Engineering a nanobody against a DUF503 domain-containing protein

The target is a DUF503 domain-containing protein from an uncultured Anaerococcus species: MKCIGRVCIYIYSLEIMVRIYDSFSLKDKRKTVKSILDYARFNLNVSAAEVGDQDMINLAGLAFVVVTSDNSLGKSILAKIIRKIETNYQVEIIEEYMERLV

The starting nanobody, numbered sequentially along its chain, is: QVKLQESGGGLVQPGESLTLSCAVSVRGVRIASLGWYRQAPGKQREMVASIRSDGRTAYLDSVKGRFTVSRDNTKNTVKLQMNSLKPEDTAIYYCNAISVERLIPSQYWGQGTQVTVSS

A model of the two together, with the target as the first chain:
């Protein structure tokens, strides 16, 4: 937590490893990854990127970061990404790690 | 280290069942996902079924309702029950394990077991 007078900021990160089980090419994988990242960026105002080895056909490391003035809001926003993936994509989340950075 | 050894493959008639088993030996590594892939001649290896450490499962669409992946923690085995087998299921089946450390995956493979469904 970081505060300047009455103003506090909170920064949360989410790291996930996903398996995309309808992917047969890097093009297929990149289409699915782009869709997930764009959802986070444009629907949730979250900074998002594919990280690590990006040449894997059906595995992808994804990272997300959000800043808020409300301690609980950051976790809630990042949890929406997990729910969106689990309900709207042919994707398995193999591993997830969420952390408050500030 | 991770060692995987498959068994249970064979020749069957269409409509019959087989159970594949994978003996899992793990030391010093946490496994995030265990599962089964298959590879038919001239095709790429594809995921068939997986089971996460929390028990959630995932399946290839063409095998849903016919195949069931399960884990026996007492015997350290992962099983694939394959029902209503079709000639299209003919392939070498591989046991697979994935560990993940801070966005770095490691994959481990067995030697494979042949499943042949006669036409």
């Amino acid at each position: 937590m970081k505060c300047i007078g009455r103003v506090c900021i909170y920064i949360y990160s989410l790291e996930i490893m996903v398996r995309i089980y309808d992917s047969f090419s890097l093009k297929d994988k990149r289409k699915t990854v782009k869709s997930i990242l764009d959802y986070a960026r444009f629907n949730l105002n979250v900074s998002a990127a594919e990280v690590g080895d990006q040449d894997m056909i059906n595995l992808a490391g994804l990272a997300f970061v959000v800043v808020t003035s409300d301690n609980s809001l950051g976790k809630s926003i990042l949890a929406k990404i997990i729910r969106k993936i689990e309900t709207n994509y042919q994707v398995e989340i193999i591993e997830e790690y969420m952390e408050r950075l500030v | 280290q991770v060692k995987l050894q498959e068994s249970g493959g064979g020749l069957v008639q269409p409509g019959e069942s087989l159970t594949l088993s994978c003996a899992v030996s793990v030391r010093g590594v946490r496994i995030a996902s265990l599962g089964w892939y298959r590879q038919a001649p001239g095709k790429q290896r594809e995921m068939v079924a997986s089971i996460r450490s929390d028990g959630r499962t995932a399946y290839l669409d063409s095998v849903k309702g016919r195949f069931t992946v399960s884990r026996d923690n007492t015997k350290n085995t992962v099983k694939l029950q394959m029902n209503s087998l079709k000639p299209e299921d003919t392939a070498i089946y591989y046991c697979n394990a994935i560990s993940v450390e801070r966005l770095i995956p490691s994959q481990y493979w067995g030697q494979g077991t042949q499943v042949t469904v006669s036409s």

All structures and binding effects described here are computed, and experiments would be needed to confirm them.

The first round tests Arg102Tyr in the nanobody's CDR3, where the arginine forms a salt bridge with target Glu15. The substitution is predicted to strengthen binding and gives the new working design. Tyr102 makes a backbone hydrogen bond to target Tyr97. Nanobody Leu103 gains contact with Tyr97 while leaving target Val51, and nanobody Ala32 meets target Glu95. A better-seated loop may outweigh the lost charge pair.

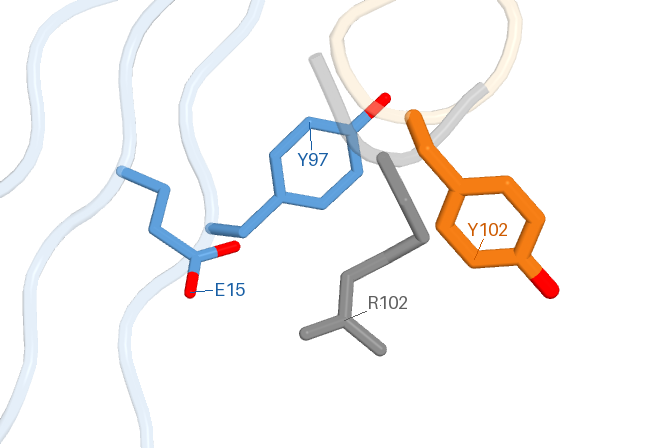
Arg102Tyr beside target Glu15 and Tyr97, with the old side chain gray, the new one orange and target residues blue. Here and below, any dashes link polar atoms that lie close in one sampled model; a bond that most other predictions lack is treated as absent in the text.

Round 2 combines Arg30Gly/Ser50Trp. Arg30, in CDR1, forms a salt bridge with target Glu95, and Ser50, in CDR2, hydrogen bonds to target Glu92. The variant scores far below the working design, with no reliable binding mode. Glycine removes a charge and tryptophan adds considerable bulk at a polar contact, so either could be responsible.

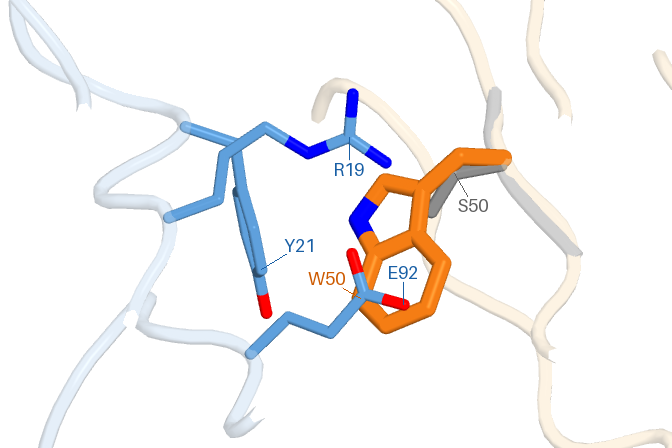
Ser50Trp laid onto the earlier pose, with target Arg19, Tyr21 and Glu92.

Round 3 makes Leu103Pro in CDR3, replacing a side chain that rests against target Glu15, Ile16, Met17 and Tyr97. This is predicted to be very harmful, and the nanobody can no longer be placed with confidence. Proline lacks leucine's reach and restricts the backbone, which probably spoils the loop's fit against this patch.

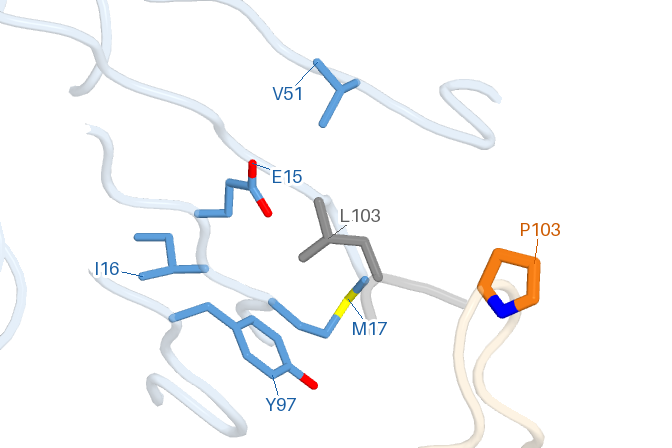
Leu103Pro laid onto the earlier pose, with target Glu15, Ile16, Met17, Val51 and Tyr97.

In round 4 the substitutions are Ser33Gln/Glu101Pro. Ser33 of CDR1 hydrogen bonds to target Arg19, while Glu101 of CDR3 has no persistent partner on the target. The pair is predicted to impair binding severely, and no dependable complex emerges. Glutamine may crowd Arg19, or proline may distort CDR3 from a position that makes no regular contact itself.

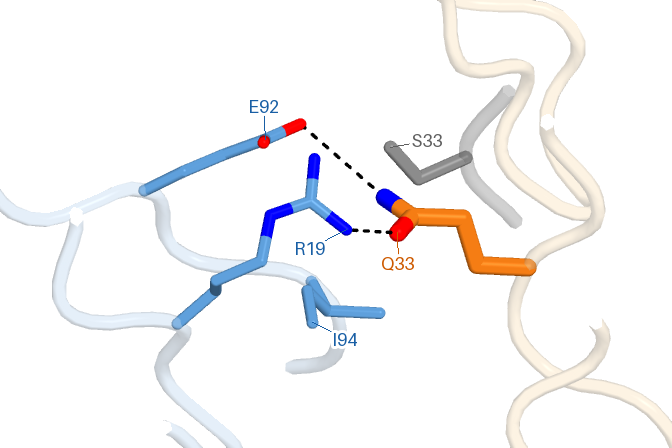
Ser33Gln near target Arg19, Glu92 and Ile94.

Round 5 tries Ser50Asp, exchanging the hydroxyl that bonds to target Glu92 for a carboxylate. The variant scores below the working design. Asp50 forms a salt bridge with target Arg19, but the nanobody shifts, and its framework residue Met47 leaves target Arg19 and Tyr21 for Phe24. The Ala32 contact with target Glu95 also disappears. Repulsion from Glu92 may drive a rearrangement that costs more than the salt bridge provides.

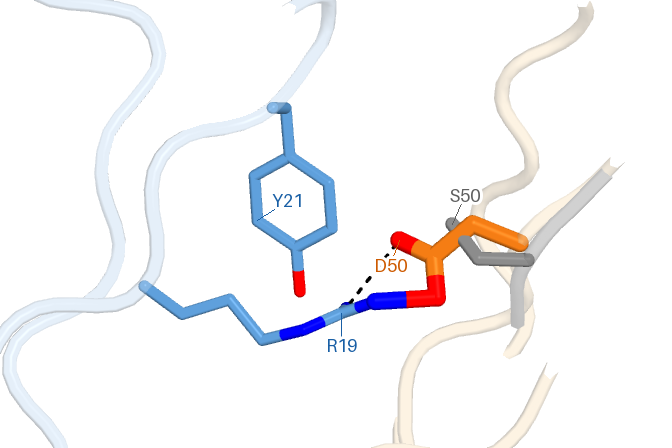
Ser50Asp near target Arg19 and Tyr21, with the old nanobody laid onto the new pose.

Round 6 replaces the same Glu92-bonded serine with a neutral amide, Ser50Gln. Predicted binding weakens sharply, and the model finds no trustworthy pose. Glutamine is well able to hydrogen bond, so its greater length is the likelier difficulty.

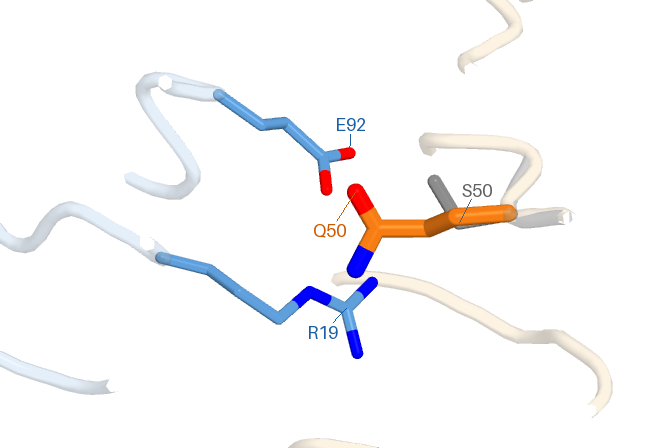
Ser50Gln laid onto the earlier pose, with target Arg19 and Glu92.

Round 7 introduces Ser33Ala/Ala58Ser. Ser33 hydrogen bonds to target Arg19, and Ala58, in CDR2, only grazes target Tyr21. The modelled interface improves, and both substitutions enter the working design. Ala33 lies lightly against target Arg19 and Ile94, while Ser58 contacts target Glu92. Nanobody Ser50 now bonds to Arg19 as well, and nanobody Arg52 gains a salt bridge with Glu92. The benefit plausibly comes from this reorganized polar network, though neither substitution can be credited alone.

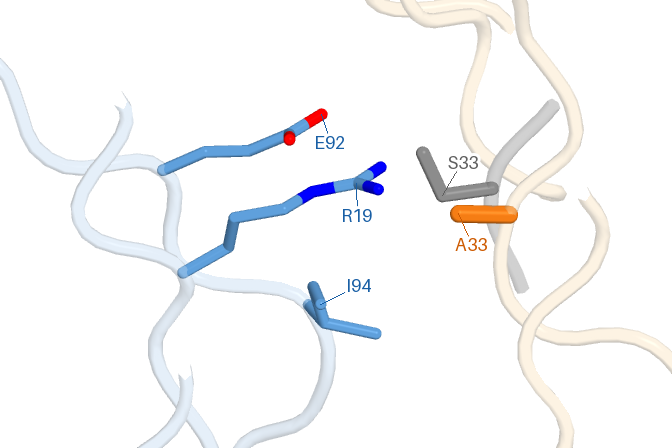
Ser33Ala near target Arg19, Glu92 and Ile94.

Round 8 examines Arg52Tyr in CDR2. The arginine pairs with target Glu92 and hydrogen bonds to the backbone of target Ile93. The substitution is predicted to be strongly harmful, leaving the docking uncertain. A rigid, neutral ring probably cannot stand in for a flexible side chain that both complements an acid and donates to the backbone.

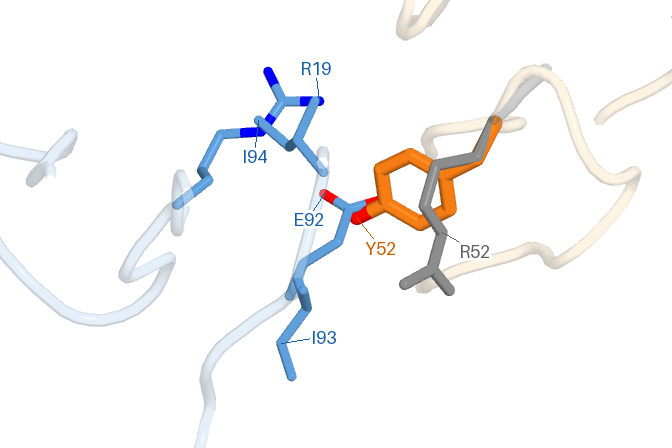
Arg52Tyr laid onto the earlier pose, with target Arg19, Glu92, Ile93 and Ile94.

Round 9 alters CDR3 with Val100His/Leu103Ala. Val100 lies against target Met17 and Glu95, and Leu103 covers the patch formed by target Glu15, Ile16, Met17 and Tyr97. The variant scores far below the working design and has no well-defined pose. Histidine brings polarity and alanine removes bulk, so both may erode the hydrophobic packing around Met17.

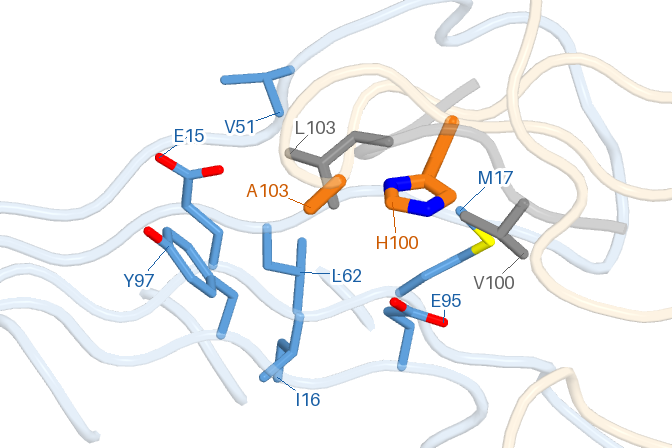
Val100His/Leu103Ala with target Glu15, Ile16, Met17, Val51, Leu62, Glu95 and Tyr97.

Round 10 pairs Ser50Val/Ile98Leu. Ser50 now hydrogen bonds to both Arg19 and Glu92 of the target, and Ile98, in CDR3, leans on Arg19. The combination is predicted to weaken binding greatly, and no convincing arrangement is found. Valine cannot make the serine's side-chain hydrogen bonds, and leucine's different branching may also fit poorly beside Arg19.

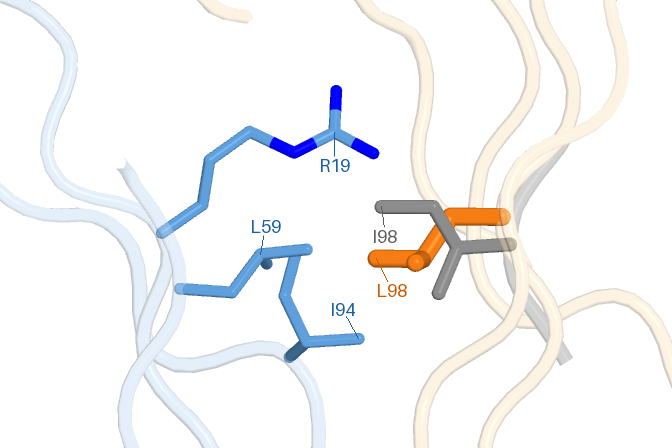
Ile98Leu near target Arg19, Leu59 and Ile94.

Round 11 tests Ser50Thr/Leu103Arg, changing the serine that links target Arg19 and Glu92 and the leucine that sits on target Glu15, Ile16, Met17 and Tyr97. The modelled interface deteriorates. Thr50 keeps only the bond to Glu92, and nanobody Arg52 loses its salt bridge there. Arg103 forms a salt bridge with Glu15 and still touches Tyr97, but gives up Ile16 and Met17, while nanobody Tyr102 loses a hydrogen bond to Glu15. The new charge pair apparently fails to offset the losses at the two sites.

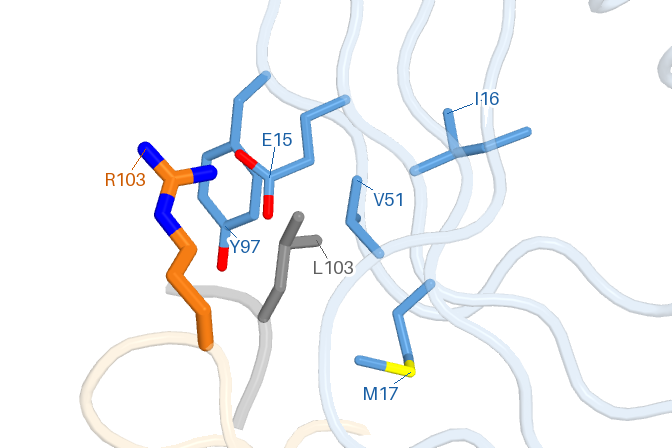
Leu103Arg with target Glu15, Ile16, Met17, Val51 and Tyr97.

Round 12 makes Val100Leu/Pro105Ala in CDR3. Val100 touches target Met17 and Glu95, and Pro105 touches target Met17, Met56 and Leu59. Together the substitutions are predicted to be helpful, and both are carried forward. Leu100 keeps the valine's partners, and Ala105 keeps the methionines. Nanobody Ile98 takes up contact with Leu59, and nanobody Gln107 hydrogen bonds to target Asn58. A longer aliphatic side chain, a less constrained backbone, or both may let the loop settle more closely.

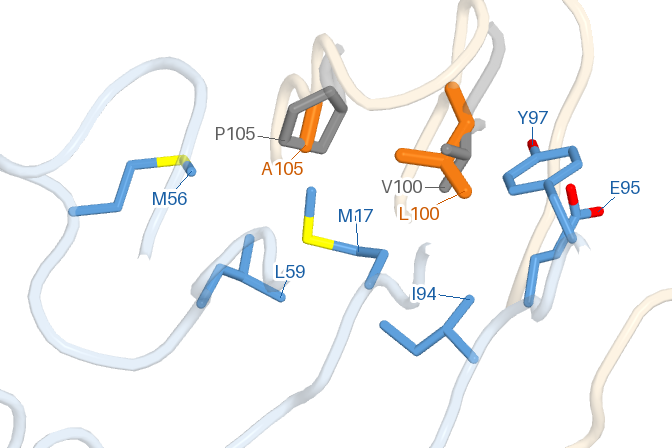
Val100Leu/Pro105Ala with target Met17, Met56, Leu59, Ile94, Glu95 and Tyr97.

In round 13 the substitutions are Ala32Asp/Arg52Lys. Ala32, in CDR1, sits against target Glu95. Arg52 forms its salt bridge with target Glu92, bonds to the Ile93 backbone and lies along Ile94. The variant is predicted to impair binding severely, and its placement is unresolved. Aspartate would put like charges together at Glu95, while lysine keeps the positive charge but lacks arginine's broad hydrogen-bonding group.

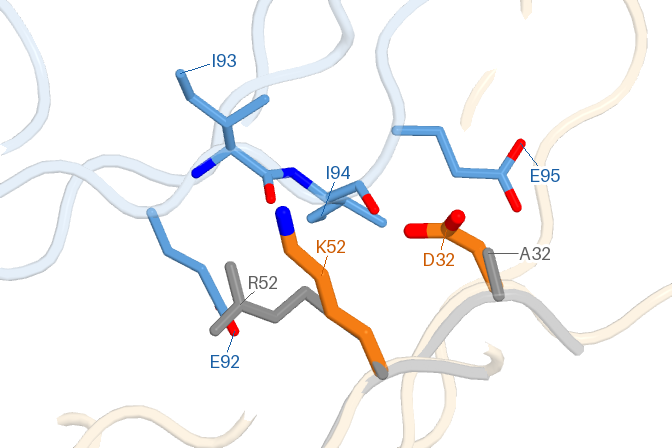
Ala32Asp/Arg52Lys laid onto the earlier pose, with target Glu92, Ile93, Ile94 and Glu95.

Round 14 combines Arg30Asp/Arg56Phe. Arg30 pairs with target Glu95, whereas Arg56, in CDR2, only brushes target Glu86, Ile93, Ile94 and Glu96. The variant scores far below the working design, without a credible docked structure. Removing positive charges and adding a negative one probably suits this acidic surface poorly.

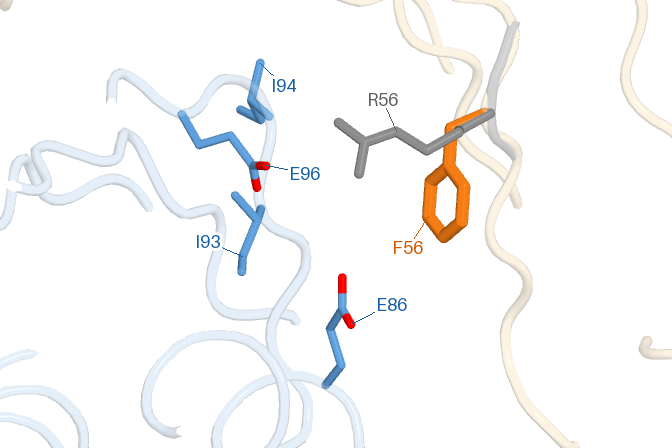
Arg56Phe laid onto the earlier pose, with target Glu86, Ile93, Ile94 and Glu96.

Round 15 tries Arg30Lys/Arg52Asn, replacing the arginines that form salt bridges with target Glu95 and Glu92, respectively. The modelled interface deteriorates markedly. Lys30 finds no lasting contact, and Asn52 hardly reaches target Glu92 and Ile93. Nanobody Ala32 leaves Glu95, and framework Tyr37 loses its hold on target Arg19. Asparagine is probably too short, and charge alone does not appear to preserve the Glu95 pairing in this variant.

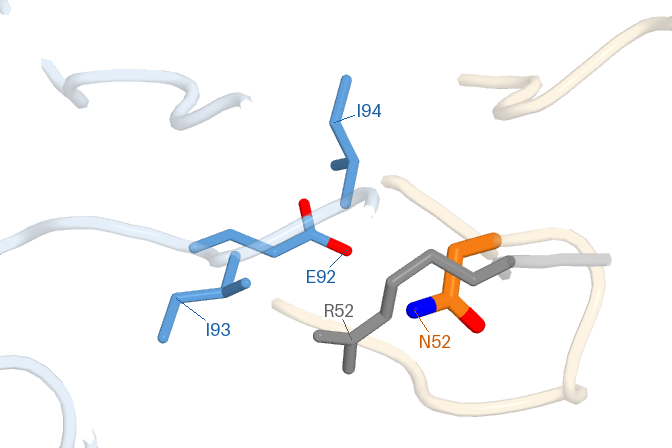
Arg52Asn near target Glu92, Ile93 and Ile94.

Round 16 makes Ser58Asn, at a serine that now hydrogen bonds to target Glu92. The substitution is predicted to weaken binding. Asn58 instead bonds to and rests on target Tyr21. Nanobody Ser50 loses its hydrogen bond to target Arg19, and the packing of nanobody Ala32 on target Glu95 and of Tyr37 on Arg19 is lost too. The compact hydroxyl seems to support the surrounding network better than the larger amide.

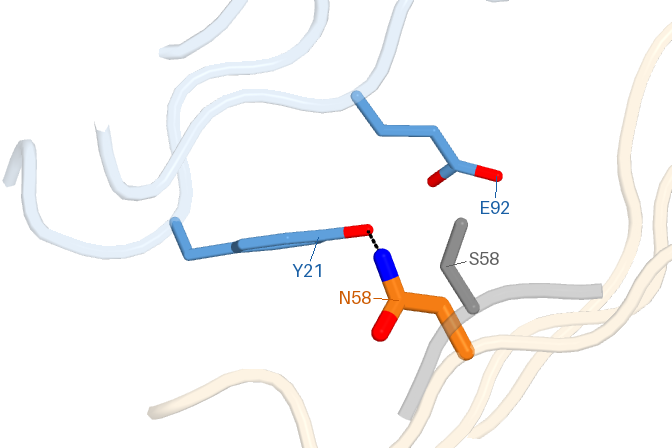
Ser58Asn with target Tyr21 and Glu92.

Round 17 tests Arg30His/Leu100Ile. Arg30 supplies the salt bridge to target Glu95, and Leu100 lies against target Met17 and Glu95. The pair is predicted to be very harmful. His30 makes only a hydrogen bond to Glu95, while Ile100 keeps the leucine's partners and adds target Ile94. Nanobody Ser50 and Asn96 both lose hydrogen bonds to target Arg19, and Leu103 trades target Ile16 for Val51. The lost charge pair and loosened Arg19 network may both matter, but the contacts do not show which substitution is chiefly responsible.

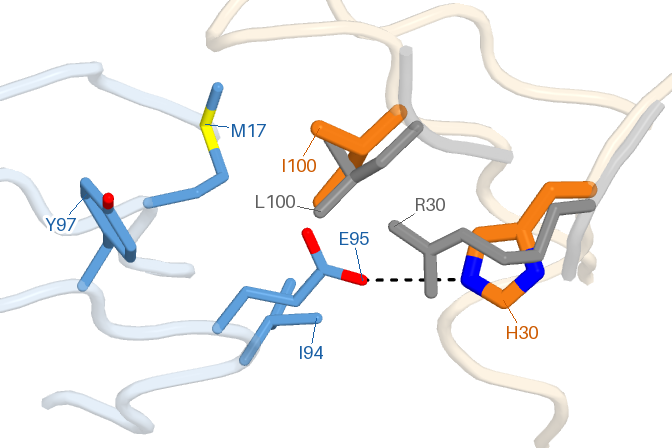
Arg30His/Leu100Ile with target Met17, Ile94, Glu95 and Tyr97.

Round 18 introduces Arg30Met/Arg56Trp, replacing the partner of target Glu95 and the arginine that skims target Glu86, Ile93, Ile94 and Glu96. The variant scores far below the working design, and no pose is well supported. Large nonpolar side chains are likely poor replacements for positive charges among these glutamates.

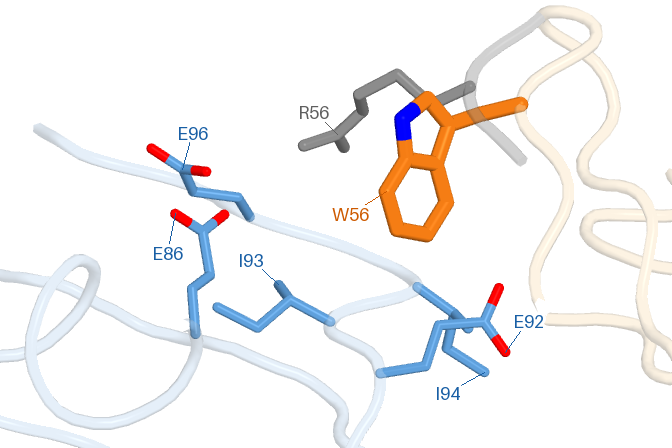
Arg56Trp laid onto the earlier pose, with target Glu86, Glu92, Ile93, Ile94 and Glu96.

The best design overall is the one from round 12, carrying Ser33Ala/Ala58Ser/Val100Leu/Arg102Tyr/Pro105Ala. It scores far above the starting nanobody, although confidence in its predicted interface is only moderate.

Its sequence is: QVKLQESGGGLVQPGESLTLSCAVSVRGVRIAALGWYRQAPGKQREMVASIRSDGRTSYLDSVKGRFTVSRDNTKNTVKLQMNSLKPEDTAIYYCNAISLEYLIASQYWGQGTQVTVSS

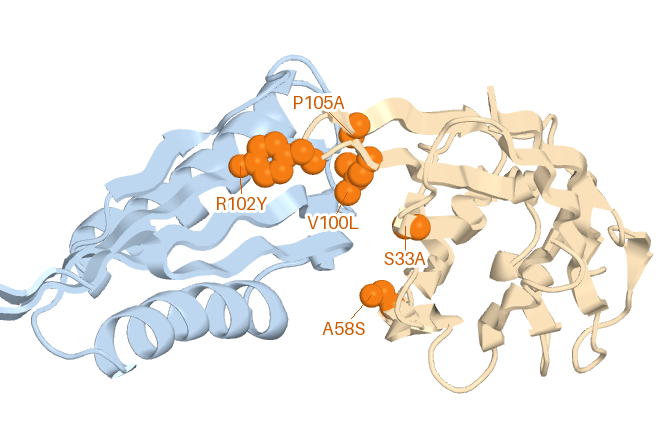
The whole final complex, with the target pale blue, the nanobody pale orange and side chains that differ from the start as orange spheres.

Against this target, the predictions favor arginines facing the acidic strand, with nanobody Arg52 reaching Glu92 and the Ile93 backbone and Arg30 pairing with Glu95. The evidence is firmer for Arg52, since Arg30, like the more peripheral Arg56, is only ever changed alongside another residue. Around target Arg19 and Glu92 they favor small side chains: serine at nanobody positions 50 and 58 and alanine at 33. Nanobody Tyr37, Met47, Asn96 and Ile98 complete the modelled contacts with Arg19.

In CDR3 the predictions favor largely nonpolar packing, with Leu100, Leu103 and Ala105 around target Met17, Ile98 against Leu59 and Ile94, and Tyr102 beside Glu15 and Tyr97. They disfavor enlarging Ser50 or Ser58, replacing Leu103 with proline and, less certainly, making that leucine smaller or charged or removing positive charge opposite the glutamates. A new salt bridge that comes at the expense of existing packing and hydrogen bonds is not predicted to help.